# Engineering an antibody Fv against a chitin-binding protein

The target is a chitin-binding type-2 domain-containing protein from decapod crustaceans. Its site combines the N-terminal segment with acidic and hydrophobic stretches further along the chain.

Target sequence: MKWSIVLVAVSLAVASGQTGKQCAADISAKCPPPGIGTEPVFFEVPEHCSQYCECSNGIAWLFVCARGTLWDTWIEECIADYLVDCGSRPNP

Starting Fv: VH: QVQLVQSGAEVKKPGASVKVSCKGSGYTFTDYFLHWVRQAPGQRLEWIGEIRPKKGKAKYNQKFKGRVTLTVDISASTAYMELSSLRSEDTAVYYCARLDIDDDGGFYIDIWGQGTLVTVSS VL: DVVMTQSPLSLPVTPGEPASISCRSSQSLSEKKASRRMNWYLQKPGQSPQLLIYGASNRESGVPDRFSGSGSGTDFTLKISRVEAEDVGVYYCMQFGSKPVTFGQGTKVEIK

Folding the sequences together gives this model.
Amino acid sequence: MKWSIVLVAVSLAVASGQTGKQCAADISAKCPPPGIGTEPVFFEVPEHCSQYCECSNGIAWLFVCARGTLWDTWIEECIADYLVDCGSRPNP
Amino acid sequence: QVQLVQSGAEVKKPGASVKVSCKGSGYTFTDYFLHWVRQAPGQRLEWIGEIRPKKGKAKYNQKFKGRVTLTVDISASTAYMELSSLRSEDTAVYYCARLDIDDDGGFYIDIWGQGTLVTVSS
Amino acid sequence: DVVMTQSPLSLPVTPGEPASISCRSSQSLSEKKASRRMNWYLQKPGQSPQLLIYGASNRESGVPDRFSGSGSGTDFTLKISRVEAEDVGVYYCMQFGSKPVTFGQGTKVEIK
């Protein structure tokens, strides 16, 4: 069955919740320097499929996907959990 | 009917740039990622990059980063690929293609444009 | 980059006989969903590629049932139970497991 899953998933996924916490230091080290590039840079959280990191001013900040959604590393968004391939990331 | 219609063939000299257009019709343009793929004579298909039209966000094969720019004009339902500093080895058919996702999270290209031949010769 | 390796690269077939094409990835295409991101395309002479099989084993609408796909992990197979004249062309496997997207070398199927 084929249909536009990207639109549906985005409609169901409301804004992710900021945690106010930093990601691991080795992830932050991958962030671009402050003032370089205007595109958001994201990284997965190896321990949690429901979490992701977003760089801001050289620091990676931790975010949690809304309930029922998980971080998709290809699309770089939280989408409906049944669509996401977590790979080796646990979904606790 | 869902279609991707590309601009016509181009002949360019080394060092020039080319901009290929890809107009989508029969579907909601902003709902799908568009991919660009090329095929040089006798070679395998090669991925250039993708663009998400809704946000104008592009990702590139590292091989082409710095020479390729993907853009969209949402109001015209049209995507563009611009390749600069052309070399003879850039001679290829360039395709735009639509990414679809099934209800089990599978990714596949379901619709291809007709292809645009770009010839780079002195 | 994930390297996709097809075998054979050339496949002359007698009409009515079966054909089998192997595709192997250099690393697993996502441990839990590897088959969902592997696809098969046919490029007939002078045409754009067309989707045959998605998710390793699902036939696209309009694709004859003589085509079947199977496999998981790193090993995938496309089978044609009885090759017909309209099946000539180059068959490609393709992975969306990781960026960059990569294709196999192609298998040229021709009638002999």

The site spans target Lys2 to Leu7, Glu39 to Phe42, and much of Asp72 to Asp85, where a loop bearing Trp74 and Ile75 lies between acidic strand residues. Binder residues are marked HC (heavy chain) or LC (light chain), and unmarked residues belong to the target. Numbering is sequential along each chain.

All structures and outcomes here are computed, and none is backed by experiment. The starting Fv, which has no reliable predicted pose, serves as the first lead.

## HC K55Y and LC E31I

Built from the starting Fv, this mutant is the stronger predicted binder and becomes the current lead. HC Tyr55, in CDR-H2, rests against Pro40, a favorable pairing of aromatic and proline rings. LC Ile31, in CDR-L1, has no stable contact, although the two mutations' contributions cannot be separated.

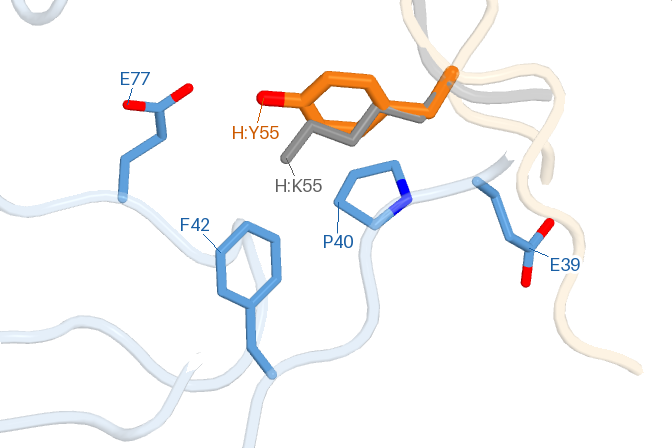
HC K55Y near Pro40 and Phe42, with the old binder laid onto the new pose (old side chain gray, new orange, target blue). Throughout, dashed lines are the polar contacts of just the one model drawn; the description keeps to bonds found in a majority of the models.

## HC R52I

R52I is expected to weaken binding sharply. In CDR-H2, HC Arg52 forms a salt bridge with Glu77 and a hydrogen bond to the Ile75 backbone. Isoleucine can supply neither, which probably explains why no reliable pose remains.

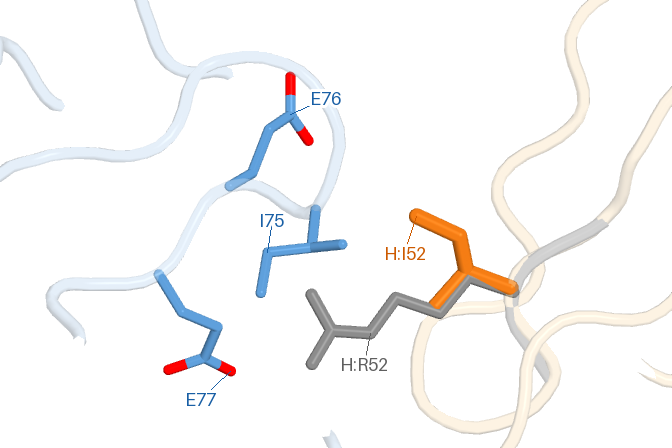
HC R52I laid onto the lead's pose, beside Ile75, Glu76 and Glu77.

## HC Y32S/R52Q and LC R37Y

This mutant's predicted affinity falls steeply, and its placement becomes uncertain. In the lead, HC Tyr32 lies against Ser4 and LC Arg37 grazes Asp72 and Trp74. Neutral glutamine cannot reproduce the HC Arg52 salt bridge, though all three mutations may contribute.

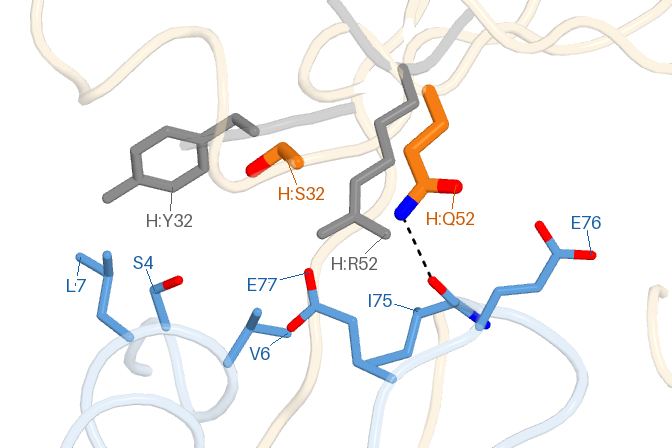
HC Y32S/R52Q with Ser4, Ile75 and Glu77.

## HC Y55R/D103E and LC S98Y

With these mutations, modelled binding goes down greatly, leaving no dependable pose. They alter three contacts: HC Tyr55 on Pro40, HC Asp103 of CDR-H3 on Met1 and Trp3, and the light touch of LC Ser98 on Trp74. Which matters most is unresolved.

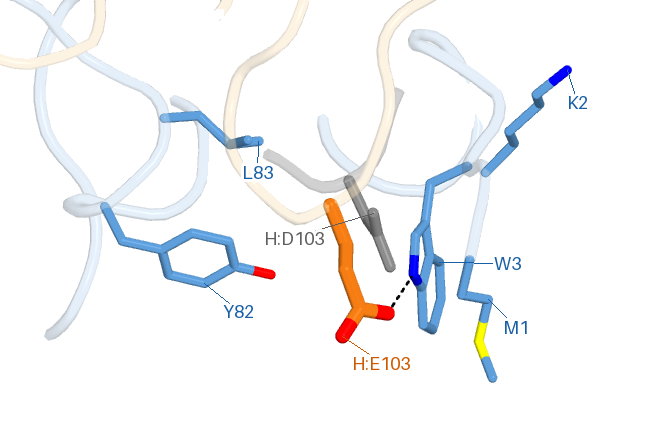
HC D103E with Met1, Trp3 and Tyr82.

## HC I101V/D103L and LC E60F

Compared with the current lead, this mutant is the weaker predicted binder. HC Val101 loses isoleucine's contact with Ile5, while HC Leu103 leaves Met1 and Trp3 and only brushes Tyr82 and Leu83. LC Phe60, in CDR-L2, cannot keep glutamate's salt bridge to Lys2. Gains elsewhere, including an LC Arg37 bridge to Asp72, apparently do not offset the looser hold on the N-terminus.

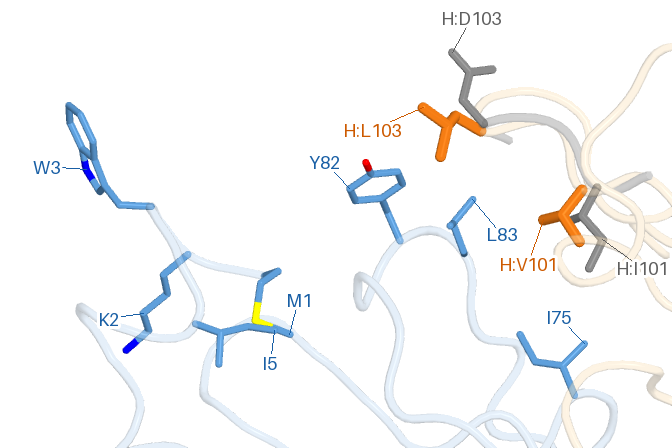
HC I101V/D103L with Trp3, Ile5, Tyr82 and Leu83.

## HC G56D/I101E and LC F96R

These mutations are expected to weaken binding severely, and no convincing pose emerges. In the lead, HC Gly56 skims Glu39, HC Ile101 meets Ile5 and LC Phe96 meets Trp74. Placing an acid beside an acid and charging two hydrophobic contacts are all plausible penalties.

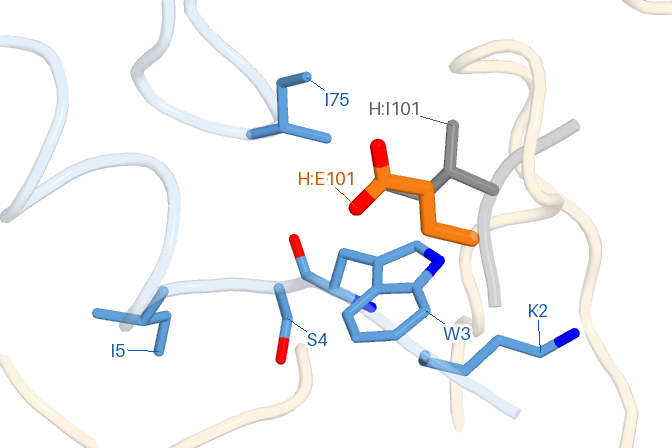
HC I101E with Trp3, Ile5 and Ile75.

## HC K59I and LC R37F

Predicted affinity decreases, and the mutant cannot be placed reliably. K59I removes a CDR-H2 salt bridge to Glu76, and R37F removes a positive charge near Asp72. Hydrophobic side chains probably complement these acids poorly.

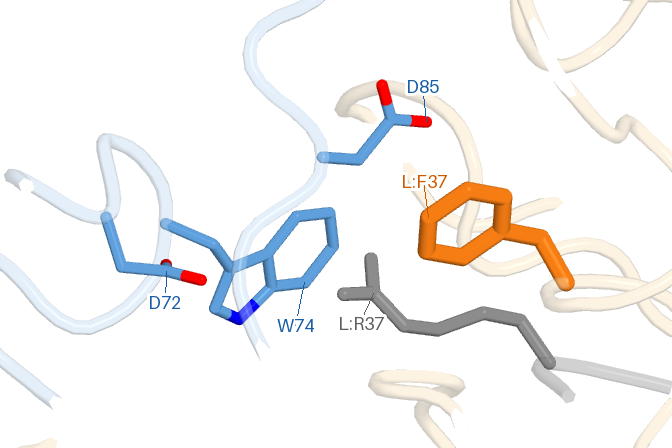
LC R37F with Asp72, Trp74 and Asp85.

## HC Y55S and LC E60Y

If this pair is applied, computed binding drops sharply, with no settled pose. HC Ser55 offers Pro40 much less surface than tyrosine does, and LC Tyr60 lacks the charge that pairs with Lys2. Either loss could be responsible.

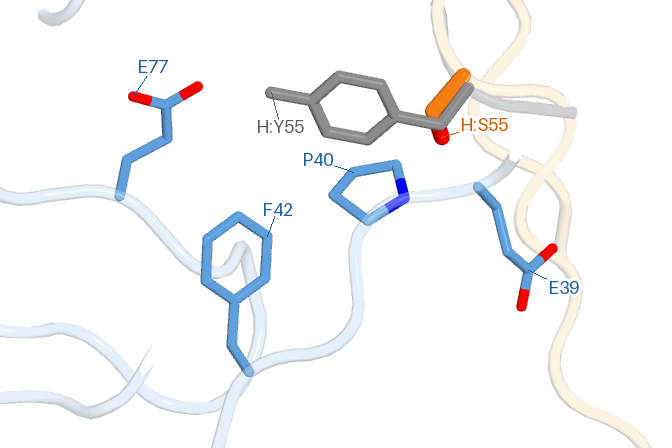
HC Y55S laid onto the lead's pose, near Pro40 and Phe42.

## LC G97K

Made from the current lead, G97K is the stronger predicted binder and is carried forward. In CDR-L3, LC Gly97 only grazes Trp74, whereas lysine reaches Asp85 and packs against it. HC Phe107 also gains Ile75 and Ile79, and LC Arg37 bridges to Asp72, although HC Lys54 loses its bridge to Glu77. The benefit belongs to this one mutation but may be partly indirect.

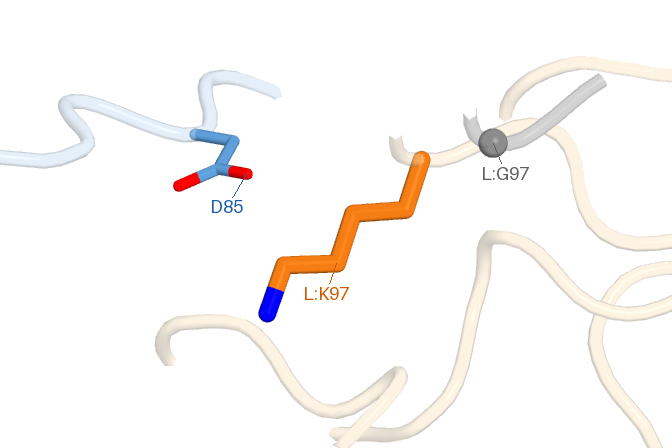
LC G97K beside Asp85.

## HC G106L/Y108W and LC Y54E

This combination is expected to weaken binding greatly. HC Leu106 makes fuller contact with Leu83, but HC Trp108 lacks tyrosine's hydrogen bond to Lys2. Framework residue LC Tyr54 had brushed Lys2, and its glutamate replacement finds no steady partner. The LC Glu60 bridge also disappears, suggesting that releasing Lys2 is costly.

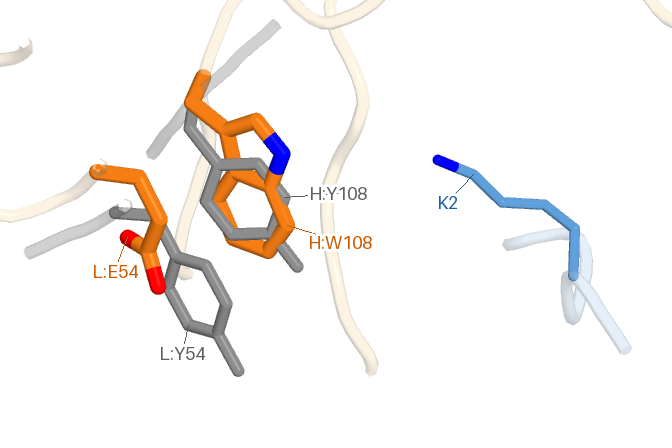
HC Y108W and LC Y54E around Lys2.

## HC L99F and LC F96L/S98K

Predicted affinity increases, making this mutant the current lead. In CDR-H3, HC Leu99 scarcely reaches Ile75, while the larger phenylalanine packs against both Ile5 and Ile75. LC Leu96 retains contact with Trp74, LC Lys98 remains marginal there, and LC Arg36 gains Leu83. Better hydrophobic filling is a reasonable explanation, though L99F is not tested alone.

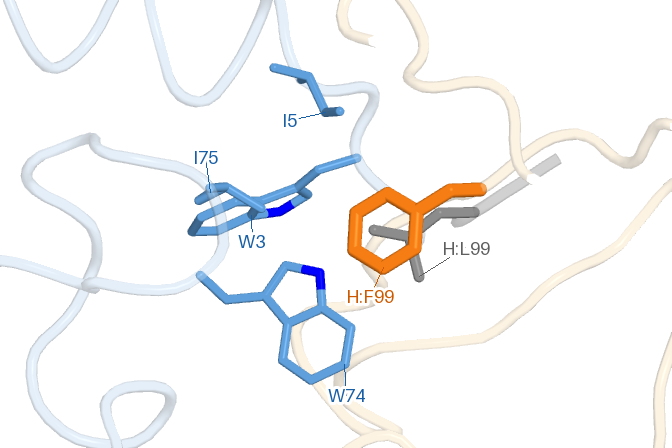
HC L99F with Ile5, Trp74 and Ile75.

## HC Y55R/D103L and LC I31E

Applying these mutations sends modelled binding far down. HC Arg55 trades Pro40 packing for a salt bridge to Glu77, and HC Leu103 loses aspartate's hydrogen bonds to the Met1 backbone. LC Ile31 by now rests on Asp85, so glutamate brings like charges together. These costs seem to outweigh even an added bridge from LC Lys97 to Asp85.

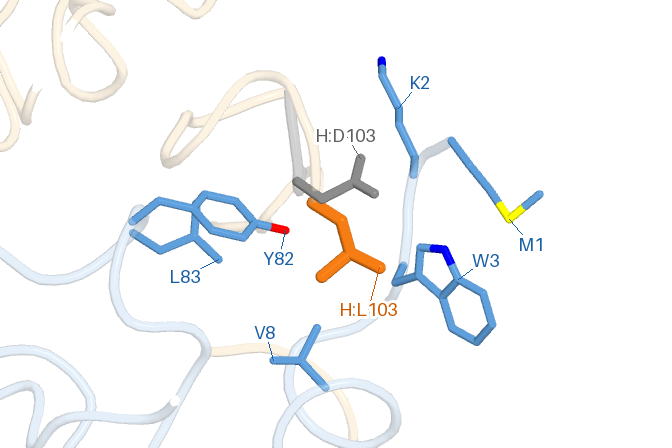
HC D103L with Met1, Trp3, Val8 and Tyr82.

## HC D103V and LC R37I

This mutant is a weaker predicted binder than the current lead. HC Val103 keeps the main-chain pairing with Met1 but loses aspartate's side-chain hydrogen bond and its Tyr82 contact. LC Ile37 gives up both the Asp72 salt bridge and a hydrogen bond to the Leu83 backbone. Lost polar interactions are the likely cause.

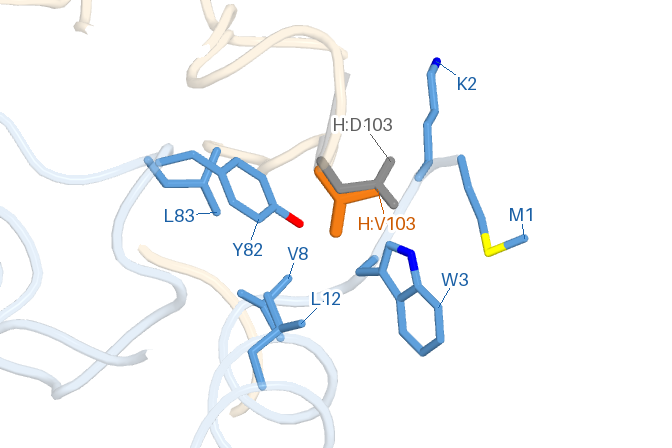
HC D103V with Met1, Trp3 and Tyr82.

## HC I101V and LC K32S/V101A

These mutations are expected to improve binding, and all enter the current lead. HC Val101 shifts its main-chain hydrogen bond from Trp3 to Ile5 and nestles against Ile5, Val6 and Ile75. The smaller LC Ser32 and LC Ala101 ease away from Tyr82 and Trp74 respectively, while HC Glu50 gains packing against Trp74 and HC Asp100 bonds to Ser4.

The N-terminal segment appears to settle into a new register. Because I101V also occurs in an earlier, unfavorable mutant, its value may depend on the surrounding sequence.

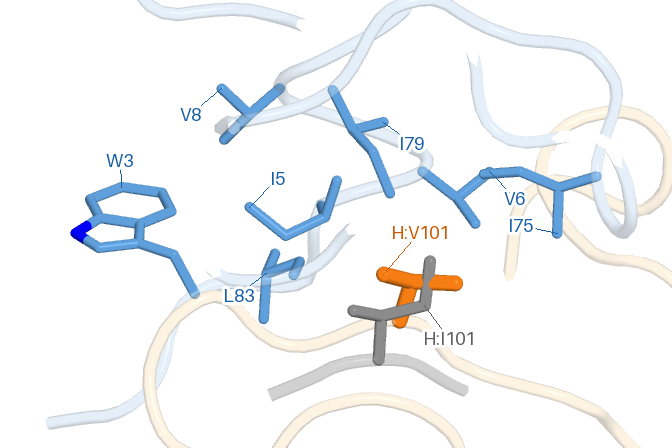
HC I101V with Trp3, Ile5, Val6 and Ile75.

## HC D103V and LC L96I/A101L

The mutant's computed affinity decreases. LC Ile96 preserves contact with Trp74 and LC Leu101 adds to it, but HC Val103 loses its Ile5 contact and main-chain bond to Trp3. The HC Lys59 bridge to Glu76 also breaks. Extra hydrophobic packing apparently fails to compensate.

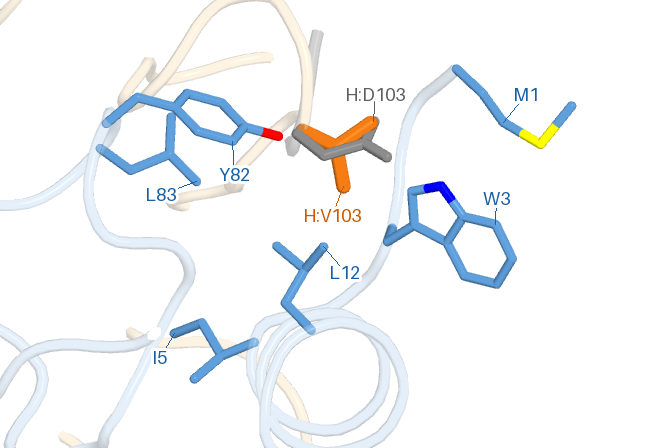
HC D103V with Trp3, Ile5 and Tyr82.

## LC I31K/K99R

If I31K/K99R is applied, predicted binding goes down steeply. LC Lys31 abandons Asp85 for a faint contact with Gly87, and CDR-H3 loses interactions with Trp3 and Ile5. Yet LC Arg99 adds a hydrogen bond to the Trp74 backbone and LC Lys97 bridges to Asp85, so the contacts do not fully explain so large a drop.

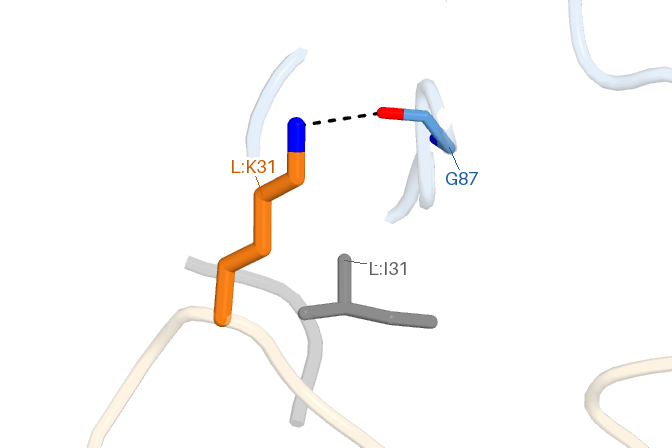
LC I31K near Gly87, with the old binder laid onto the new pose.

## The resulting design

The best design carries HC K55Y/L99F/I101V and LC E31I/K32S/F96L/G97K/S98K/V101A. It has a confidently modelled interface and is predicted to bind far better than the starting Fv.

Final Fv: VH: QVQLVQSGAEVKKPGASVKVSCKGSGYTFTDYFLHWVRQAPGQRLEWIGEIRPKYGKAKYNQKFKGRVTLTVDISASTAYMELSSLRSEDTAVYYCARFDVDDDGGFYIDIWGQGTLVTVSS VL: DVVMTQSPLSLPVTPGEPASISCRSSQSLSISKASRRMNWYLQKPGQSPQLLIYGASNRESGVPDRFSGSGSGTDFTLKISRVEAEDVGVYYCMQLKKKPATFGQGTKVEIK

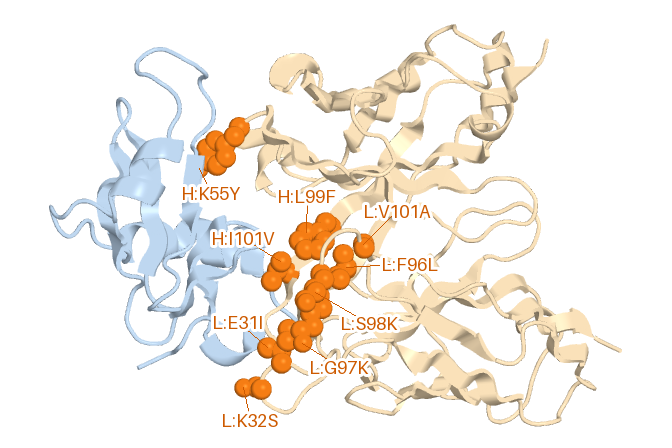
The final complex, with the target pale blue, the binder pale orange and the mutated side chains as orange spheres.

## What the target wants

The predictions favor a hydrophobic center. HC Phe99, Val101 and Phe107 gather around Ile75, with HC Val101 also covering Ile5 and LC Leu96 meeting Trp74. At the edges, they favor an aromatic HC Tyr55 on Pro40 and an uncharged LC Ile31.

Around that center, they favor complementary charges: HC Arg52 for Glu77, HC Lys57 and Lys59 for Glu76, LC Arg37 for Asp72, LC Lys97 near Asp85, and LC Glu60 for Lys2. CDR-H3 holds the N-terminal segment through hydrogen bonds, including those from HC Asp103 and HC Tyr108. Only HC Arg52 and LC Lys97 are supported by single mutations; the other preferences are inferred from contacts and combined changes.

The changes to avoid are removing those charged partners, placing charges in the hydrophobic center, and replacing HC Asp103, since every mutant that does so has lower predicted affinity.